# Mutating a nanobody against a GST N-terminal domain-containing protein

The starting design was a nanobody (VHH) modelled against a GST N-terminal domain-containing protein from Bacillota. Residues are numbered sequentially along each chain, without an antibody numbering scheme.

Target sequence: MENLRLFVGTVCPFCKRVEKFIEDNKIEGVELVNIDENVQAREDLIEKGGKKQVPALDLGDKIMYESLDIMNYLKTKGE

Starting design: QVQLVESGGALVQPGGSLRLSCAASGFSSSNGPTRWYRQAPGKEREWVAGIYSYGGYISYEDSVKGRFTISRDDARNTVYLQMNSLKPEDTAVYYCAKDDDDYYYYAEEYWGQGTQVTVSS

Predicted structure:
Amino acid sequence: MENLRLFVGTVCPFCKRVEKFIEDNKIEGVELVNIDENVQAREDLIEKGGKKQVPALDLGDKIMYESLDIMNYLKTKGE
Amino acid sequence: QVQLVESGGALVQPGGSLRLSCAASGFSSSNGPTRWYRQAPGKEREWVAGIYSYGGYISYEDSVKGRFTISRDDARNTVYLQMNSLKPEDTAVYYCAKDDDDYYYYAEEYWGQGTQVTVSS
Repeated sequence: MENLRLFVGTVCPFCKRVEKFIEDNKIEGVELVNIDENVQAREDLIEKGGKKQVPALDLGDKIMYESLDIMNYLKTKGE
Repeated sequence: QVQLVESGGALVQPGGSLRLSCAASGFSSSNGPTRWYRQAPGKEREWVAGIYSYGGYISYEDSVKGRFTISRDDARNTVYLQMNSLKPEDTAVYYCAKDDDDYYYYAEEYWGQGTQVTVSS
């Protein structure tokens, strides 16, 4: 059981939508990582995904951008 | 031309105070996140403090809470870091970084060249 990382910004409306979705649907296994406050995480995001855009979900082998895609993925990952 | 210029670094005794400045020019958005980082010799760069959301949200790394204060002066387009009760552990090059975007879409992040703070007796 390895946690997925959700990269977020400190004041980020789309990030808050994904965070609320996670809370409302009681989704587990997602670690929130603030890219302003965690220098290594920010560098990881840019290196792995190619851009500093958040919210972004770290799938291990790739980065998934876009809050709607992220929420759809998280809804179905237990399948 | 987008520029960030840090200033105010100096040699001070333990318990002393300094005010660092981060002057911004040429940005499309003056309200993007501005953050202070520091890097001590042989260590990884670490986050110190940030001011976000038009100055409405401020956060600090735990070890500097109560000693450091981040603020901004819109008229001068400058962000300050007031550092009080300085300790030898605060010795580092201090960098400011600023996004030219409010909400993390495709923010071009800019960094200053750094200002040296040395806390030693």

The nanobody sat mainly on target loops. Its CDR3 residue Tyr104 lay against the target's Gly9, Cys12, Asp36 and Val54, hydrogen bonding to Asp36 and the Thr10 backbone. On either side, binder Tyr103 and Tyr105 met the target's helical Pro13 and Phe14, while CDR2 residues Tyr52 and Tyr57 covered target Thr10 and Val11. Salt bridges joined binder Arg35 to target Asp36, binder Asp99 to target Lys52, and binder Glu109 to target Arg42 and Lys52.

All structures and binding effects here were computed and would need experiments to confirm them. Each variant was made from the baseline, the best design up to that point.

1. With Y103M/Y104F/Y105W introduced, predicted affinity fell sharply. The three CDR3 tyrosines had spanned the target from Gly9 to Phe14, and the variant could not be placed reliably. Phenylalanine lacks the hydroxyl that lets a tyrosine side chain form hydrogen bonds, a plausible cost at position 104, although both neighbours changed too.

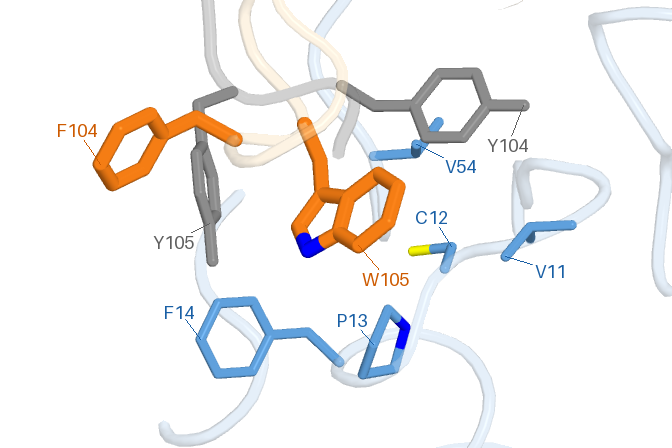
Y104F/Y105W near target Cys12, Pro13 and Phe14, with the old binder overlaid on the new pose, old side chains gray, new ones orange and target residues blue. The close-ups each come from a single predicted structure, whose polar contacts are dashed; the text goes by what most predictions agree on, which may be fewer bonds.

2. Y52T/Y104R/E109W left the nanobody a much weaker binder in the prediction. It removed two rings that had touched target Thr10 and Asp36, along with the acid that paired with target Arg42 and Lys52. No dependable pose emerged, and any of these losses could have been responsible.

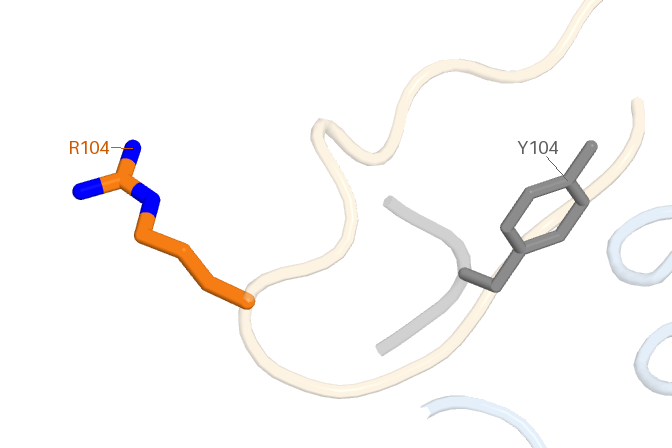
Y104R, with the old binder overlaid on the new pose.

3. The model suggested that R35K/Y104H left affinity far lower than before. Both original residues had engaged target Asp36, and their replacements' contacts were uncertain. Lysine preserved the positive charge in CDR1, so the likelier problem was histidine, which is too short to copy tyrosine's hydrogen-bonding reach.

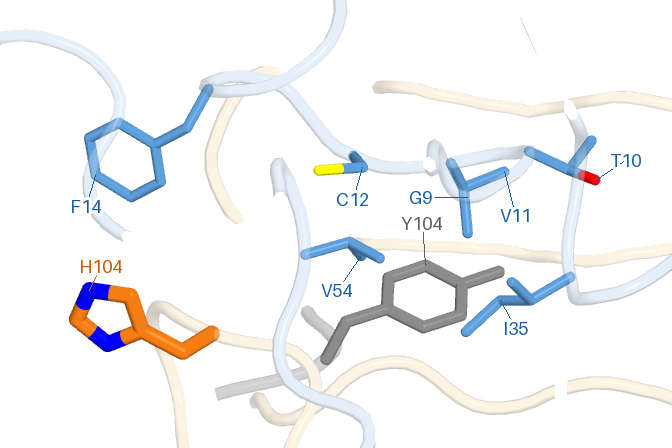
Y104H among target Gly9, Thr10, Cys12 and Val54.

4. Y104W/E109R was classed as strongly affinity-reducing in the calculation, with no trustworthy pose. Tryptophan may have been too bulky for the space beside target Cys12 and Val54. Arginine also put a positive charge where the binder had faced target Arg42 and Lys52, presumably turning attraction into repulsion.

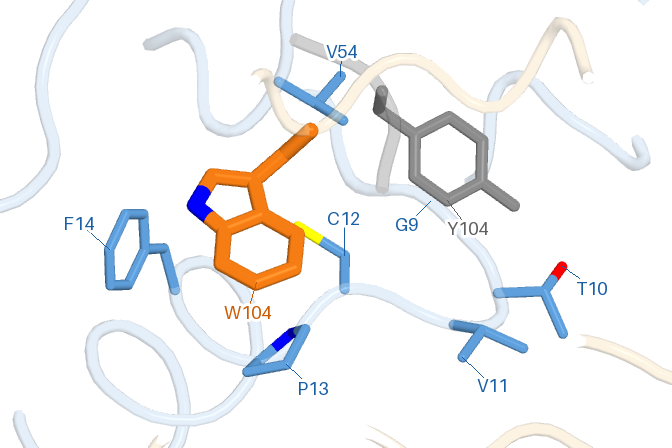
Y104W beside target Thr10, Cys12, Pro13 and Val54.

5. Once I58T/D102Y was introduced, computed affinity dropped steeply. Ile58 in CDR2 had made no consistent contact, and Asp102 in CDR3 had only grazed target Val11. The variant's placement was uncertain, and these sparse contacts did not explain so large a loss.

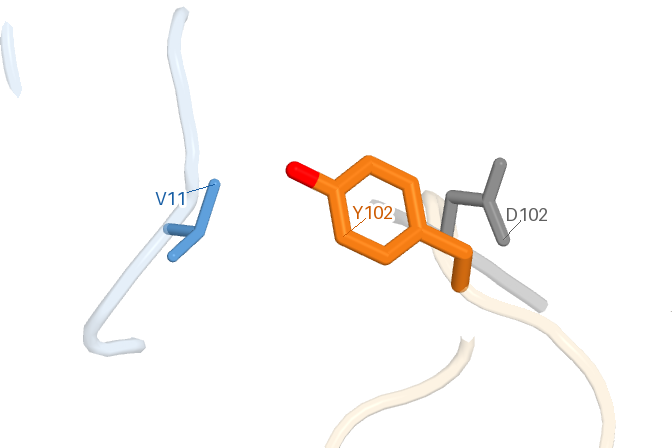
D102Y next to target Val11.

6. D99E/Y105T made for a far weaker predicted binder, whose position on the target was unresolved. Glutamate kept the charge that had paired with target Lys52, but its extra length may have spoiled the geometry. Threonine offered much less surface than the tyrosine that had rested on target Phe14.

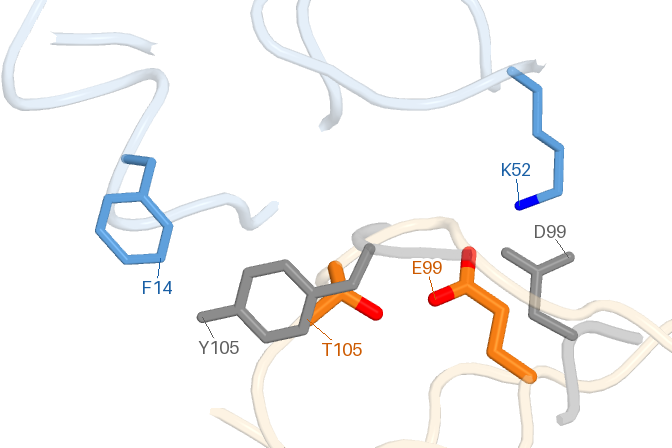
D99E/Y105T with target Lys52 and Phe14.

7. Modelling put affinity lower than before with Y103V/Y105W. Binder Trp105 kept the contact with target Phe14 and added Gln53, but Val103 lost the contact with target Pro13. The shorter side chain at 103 may have cost more than the larger ring at 105 could supply.

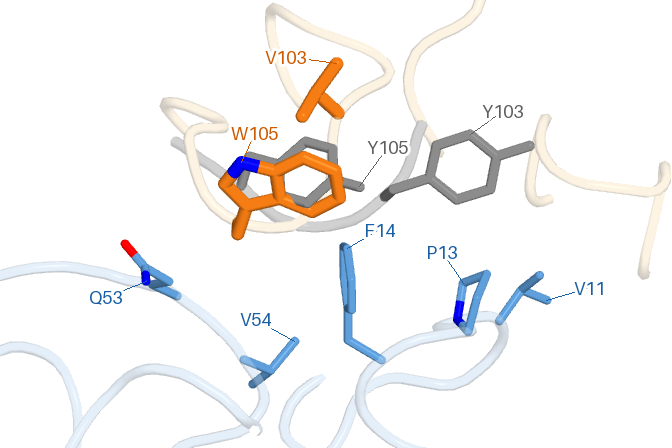
Y103V/Y105W facing target Pro13, Phe14 and Gln53.

8. The prediction for S53M/Y105L was affinity-reducing. Met53 in CDR2 touched target Val11 as serine had, whereas binder Leu105 left target Phe14 and merely brushed Gln53. The pose shifted, and binder Tyr52 lost contact with target Asp36. An aromatic ring at 105 may therefore have helped seat the nanobody, although methionine could also have caused the shift.

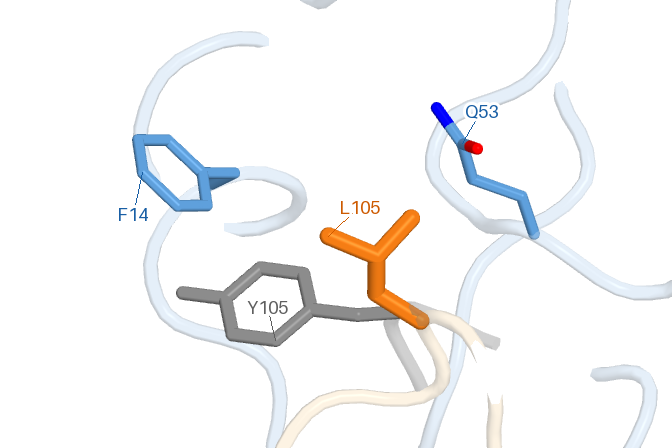
Y105L near target Phe14 and Gln53.

9. With Y52V/D99S/Y104E in place, expected affinity fell a long way, and no reliable complex was found. Two contacting rings were gone, as was an acidic partner for target Lys52. Glutamate also brought a negative charge to a position that had hydrogen bonded to target Asp36, a probable mismatch.

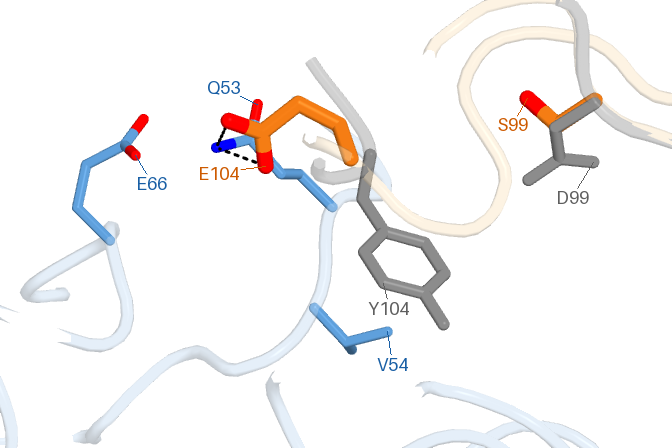
D99S/Y104E with target Gln53, Val54 and Glu66, the old binder overlaid on the new pose.

10. S53G/I58T/E108R left the nanobody a stronger predicted binder. Gly53 gave up serine's contact with target Val11, and positions 58 and 108 had no lasting contact before or after. Elsewhere, framework Trp47 gained a contact with target Asp36. Glycine may have let CDR2 relax, but the contacts did not establish a cause. All three mutations were carried forward as the new baseline.

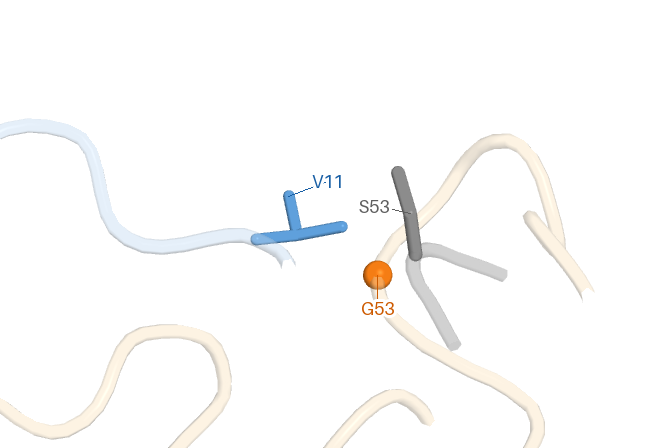
S53G beside target Val11.

11. The model indicated that D102Y/Y103E left affinity far below the baseline. Neither new residue held on to the target, so the light touch on its Val11 and the packing against its Pro13 disappeared. Binder Tyr106 gained a contact with target Gln53, evidently too little to compensate. Charged glutamate was probably a poor match for proline's nonpolar ring.

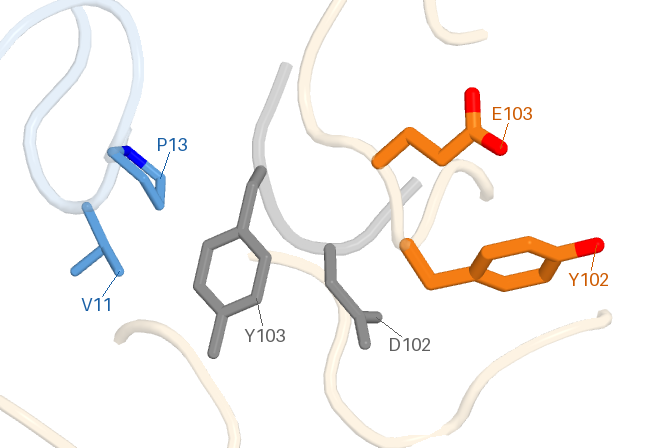
D102Y/Y103E with target Val11 and Pro13.

12. Y52Q/D99Y was computed to be strongly affinity-reducing, and its contacts could not be assigned with confidence. Glutamine replaced the ring that had covered target Thr10, Val11 and Asp36. Neutral tyrosine could not reproduce the salt bridge to target Lys52, so packing and charge pairing may both have suffered.

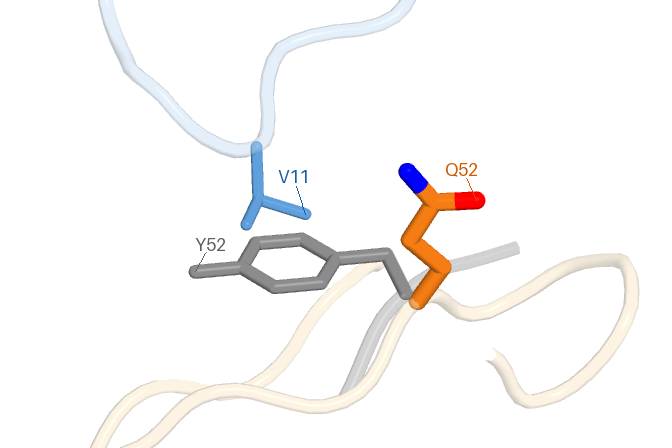
Y52Q near target Val11, with the old binder superimposed on the new pose.

13. After Y103D/A107S/R108P was introduced, modelled affinity fell heavily, and the pose became uncertain. Aspartate replaced the ring that had met target Pro13, while serine replaced an alanine that had just reached target Lys52. Binder Arg108 had no stable contact to lose, but proline restricts the backbone and may have distorted CDR3.

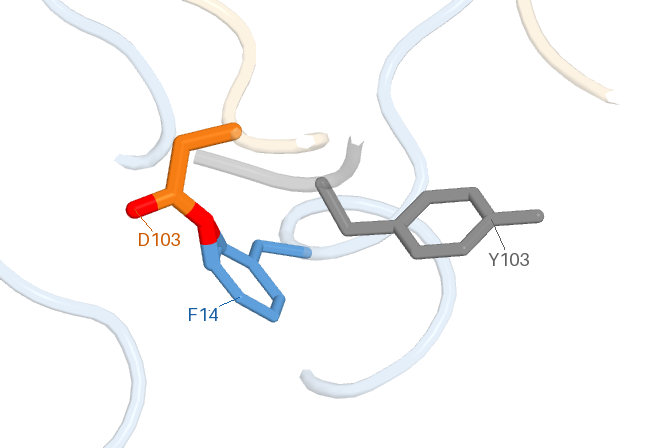
Y103D near target Phe14, with the old binder superimposed on the new pose.

14. G53S/A107S/R108P gave a much weaker binder in the model, again without a dependable pose. The three original residues had offered only a faint contact, from Ala107 to target Lys52. Because binder Tyr103 was intact this time, suspicion fell on the shared A107S/R108P pair, although restoring Ser53 could have contributed.

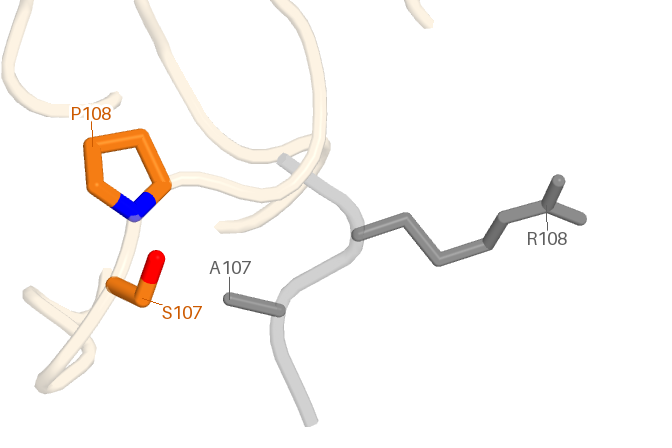
A107S/R108P, with the old binder overlaid on the new pose.

15. The calculation suggested that G53S/D102S left affinity much lower than before. Binder Gly53 had made no regular contact and Asp102 had only skimmed target Val11, yet the variant could not be positioned reliably. The contacts offered no explanation, though altered loop shape was a possibility.

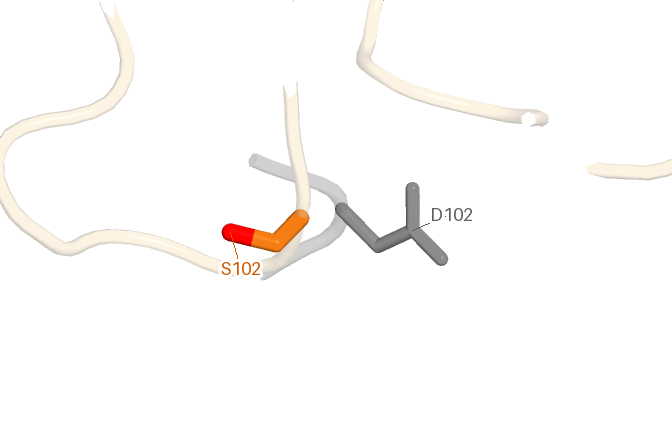
Close-up of the binder's D102S mutation.

16. Y52R/D102P was predicted to be strongly affinity-reducing, with no well-defined placement. Arginine put a flexible, charged chain where a ring had lain across target Thr10, Val11 and Asp36, and proline may have bent CDR3 just ahead of its contacting tyrosines. Any attraction between arginine and target Asp36 was apparently insufficient.

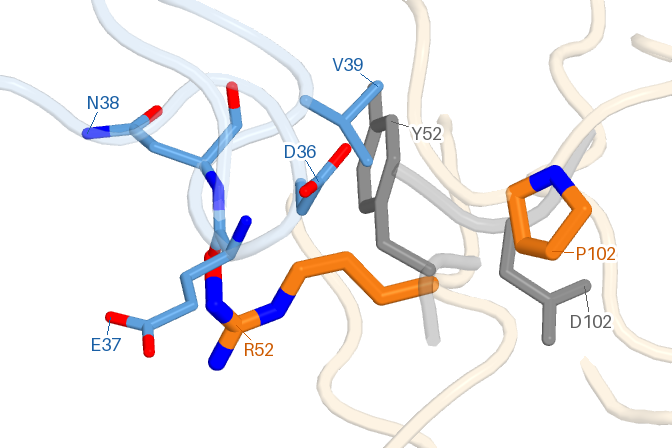
Y52R/D102P with target Asp36, Glu37 and Val39, the old binder overlaid on the new pose.

17. With R35K/D102I introduced, predicted affinity rose. Binder Lys35 kept the salt bridge to target Asp36 and stayed near the like-charged target Lys52. Binder Ile102 grazed target Val11 as aspartate had, and framework Trp47 lost its contact with target Asp36. Isoleucine may have suited the nonpolar valine better, but the contacts singled out neither mutation. Both joined the baseline.

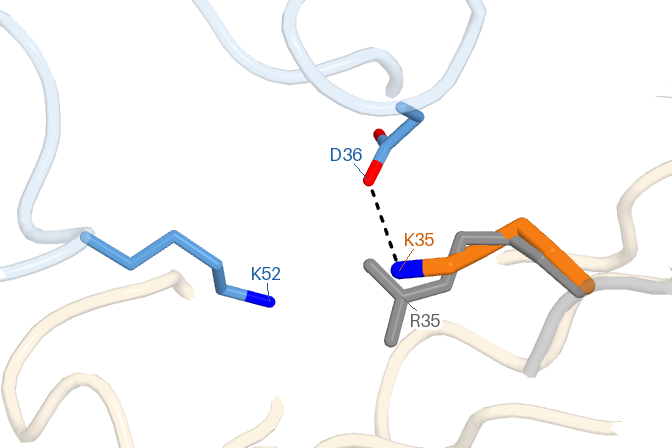
R35K with target Asp36 and Lys52.

18. K35R/I102Y/R108E left the nanobody a far weaker predicted binder. Arg35 still paired with target Asp36 but now lay near the positive target Arg42, while binder Tyr102 and Glu108 only brushed target Val11 and Lys52, respectively. Binder Asp99 gained a salt bridge to target Arg42 but approached the like-charged Asp36, and binder Ala107 gained a backbone hydrogen bond to target Lys52. Meanwhile, binder Tyr103 and Tyr105 lost their packing against target Val11, Pro13 and Phe14, which probably outweighed the new polar contacts.

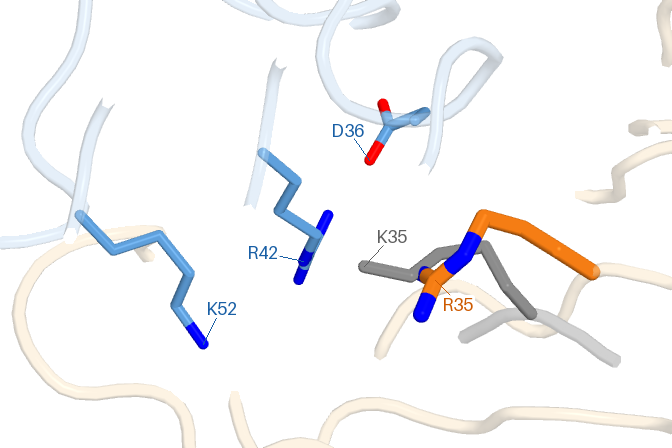
K35R among target Asp36, Arg42 and Lys52.

The best design overall was variant 17, carrying R35K/S53G/I58T/D102I/E108R. It was predicted to bind far better than the starting design, with moderate confidence in the modelled interface.

Final design: QVQLVESGGALVQPGGSLRLSCAASGFSSSNGPTKWYRQAPGKEREWVAGIYGYGGYTSYEDSVKGRFTISRDDARNTVYLQMNSLKPEDTAVYYCAKDDDIYYYYAREYWGQGTQVTVSS

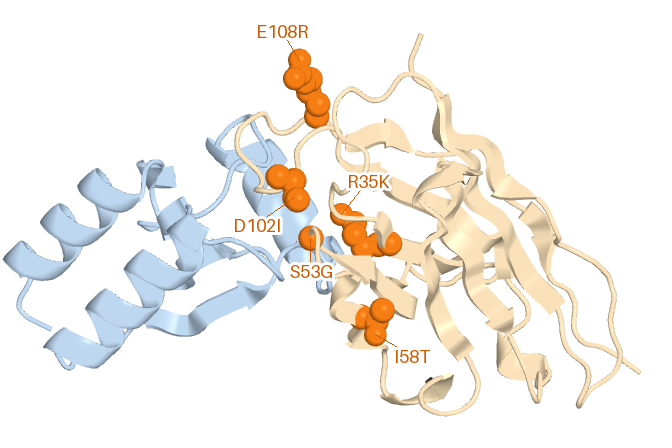
The whole final complex, with the target pale blue, the binder pale orange and side chains that differ from the start shown as orange spheres.

The predictions favored aromatic cover over the target's Gly9 to Phe14 stretch. Binder Tyr104 combined packing with hydrogen bonds to target Thr10 and Asp36, Tyr103 met target Val11 and Pro13, Tyr105 met target Phe14, and Tyr52 and Tyr57 lay over target Thr10 and Val11. Framework Tyr37 and Trp47 extended the interface to target Asp36, Glu37 and Val39.

Around these rings, the predictions favored complementary charges: a positive residue at binder position 35 for target Asp36, and acids at 99 and 109 for target Lys52, with Glu109 also reaching target Arg42. The binder's small Ala107 fitted against target Lys51 and Lys52. The gains came with that core preserved, from Gly53, Thr58 and Arg108 together and then Lys35 with Ile102.

Changes to avoid, on these predictions, were replacing the contacting tyrosines, altering the acids at 99 and 109, putting proline at 102 or 108, and putting tyrosine at 102. Since every variant combined mutations, these preferences remained inferences about the individual positions.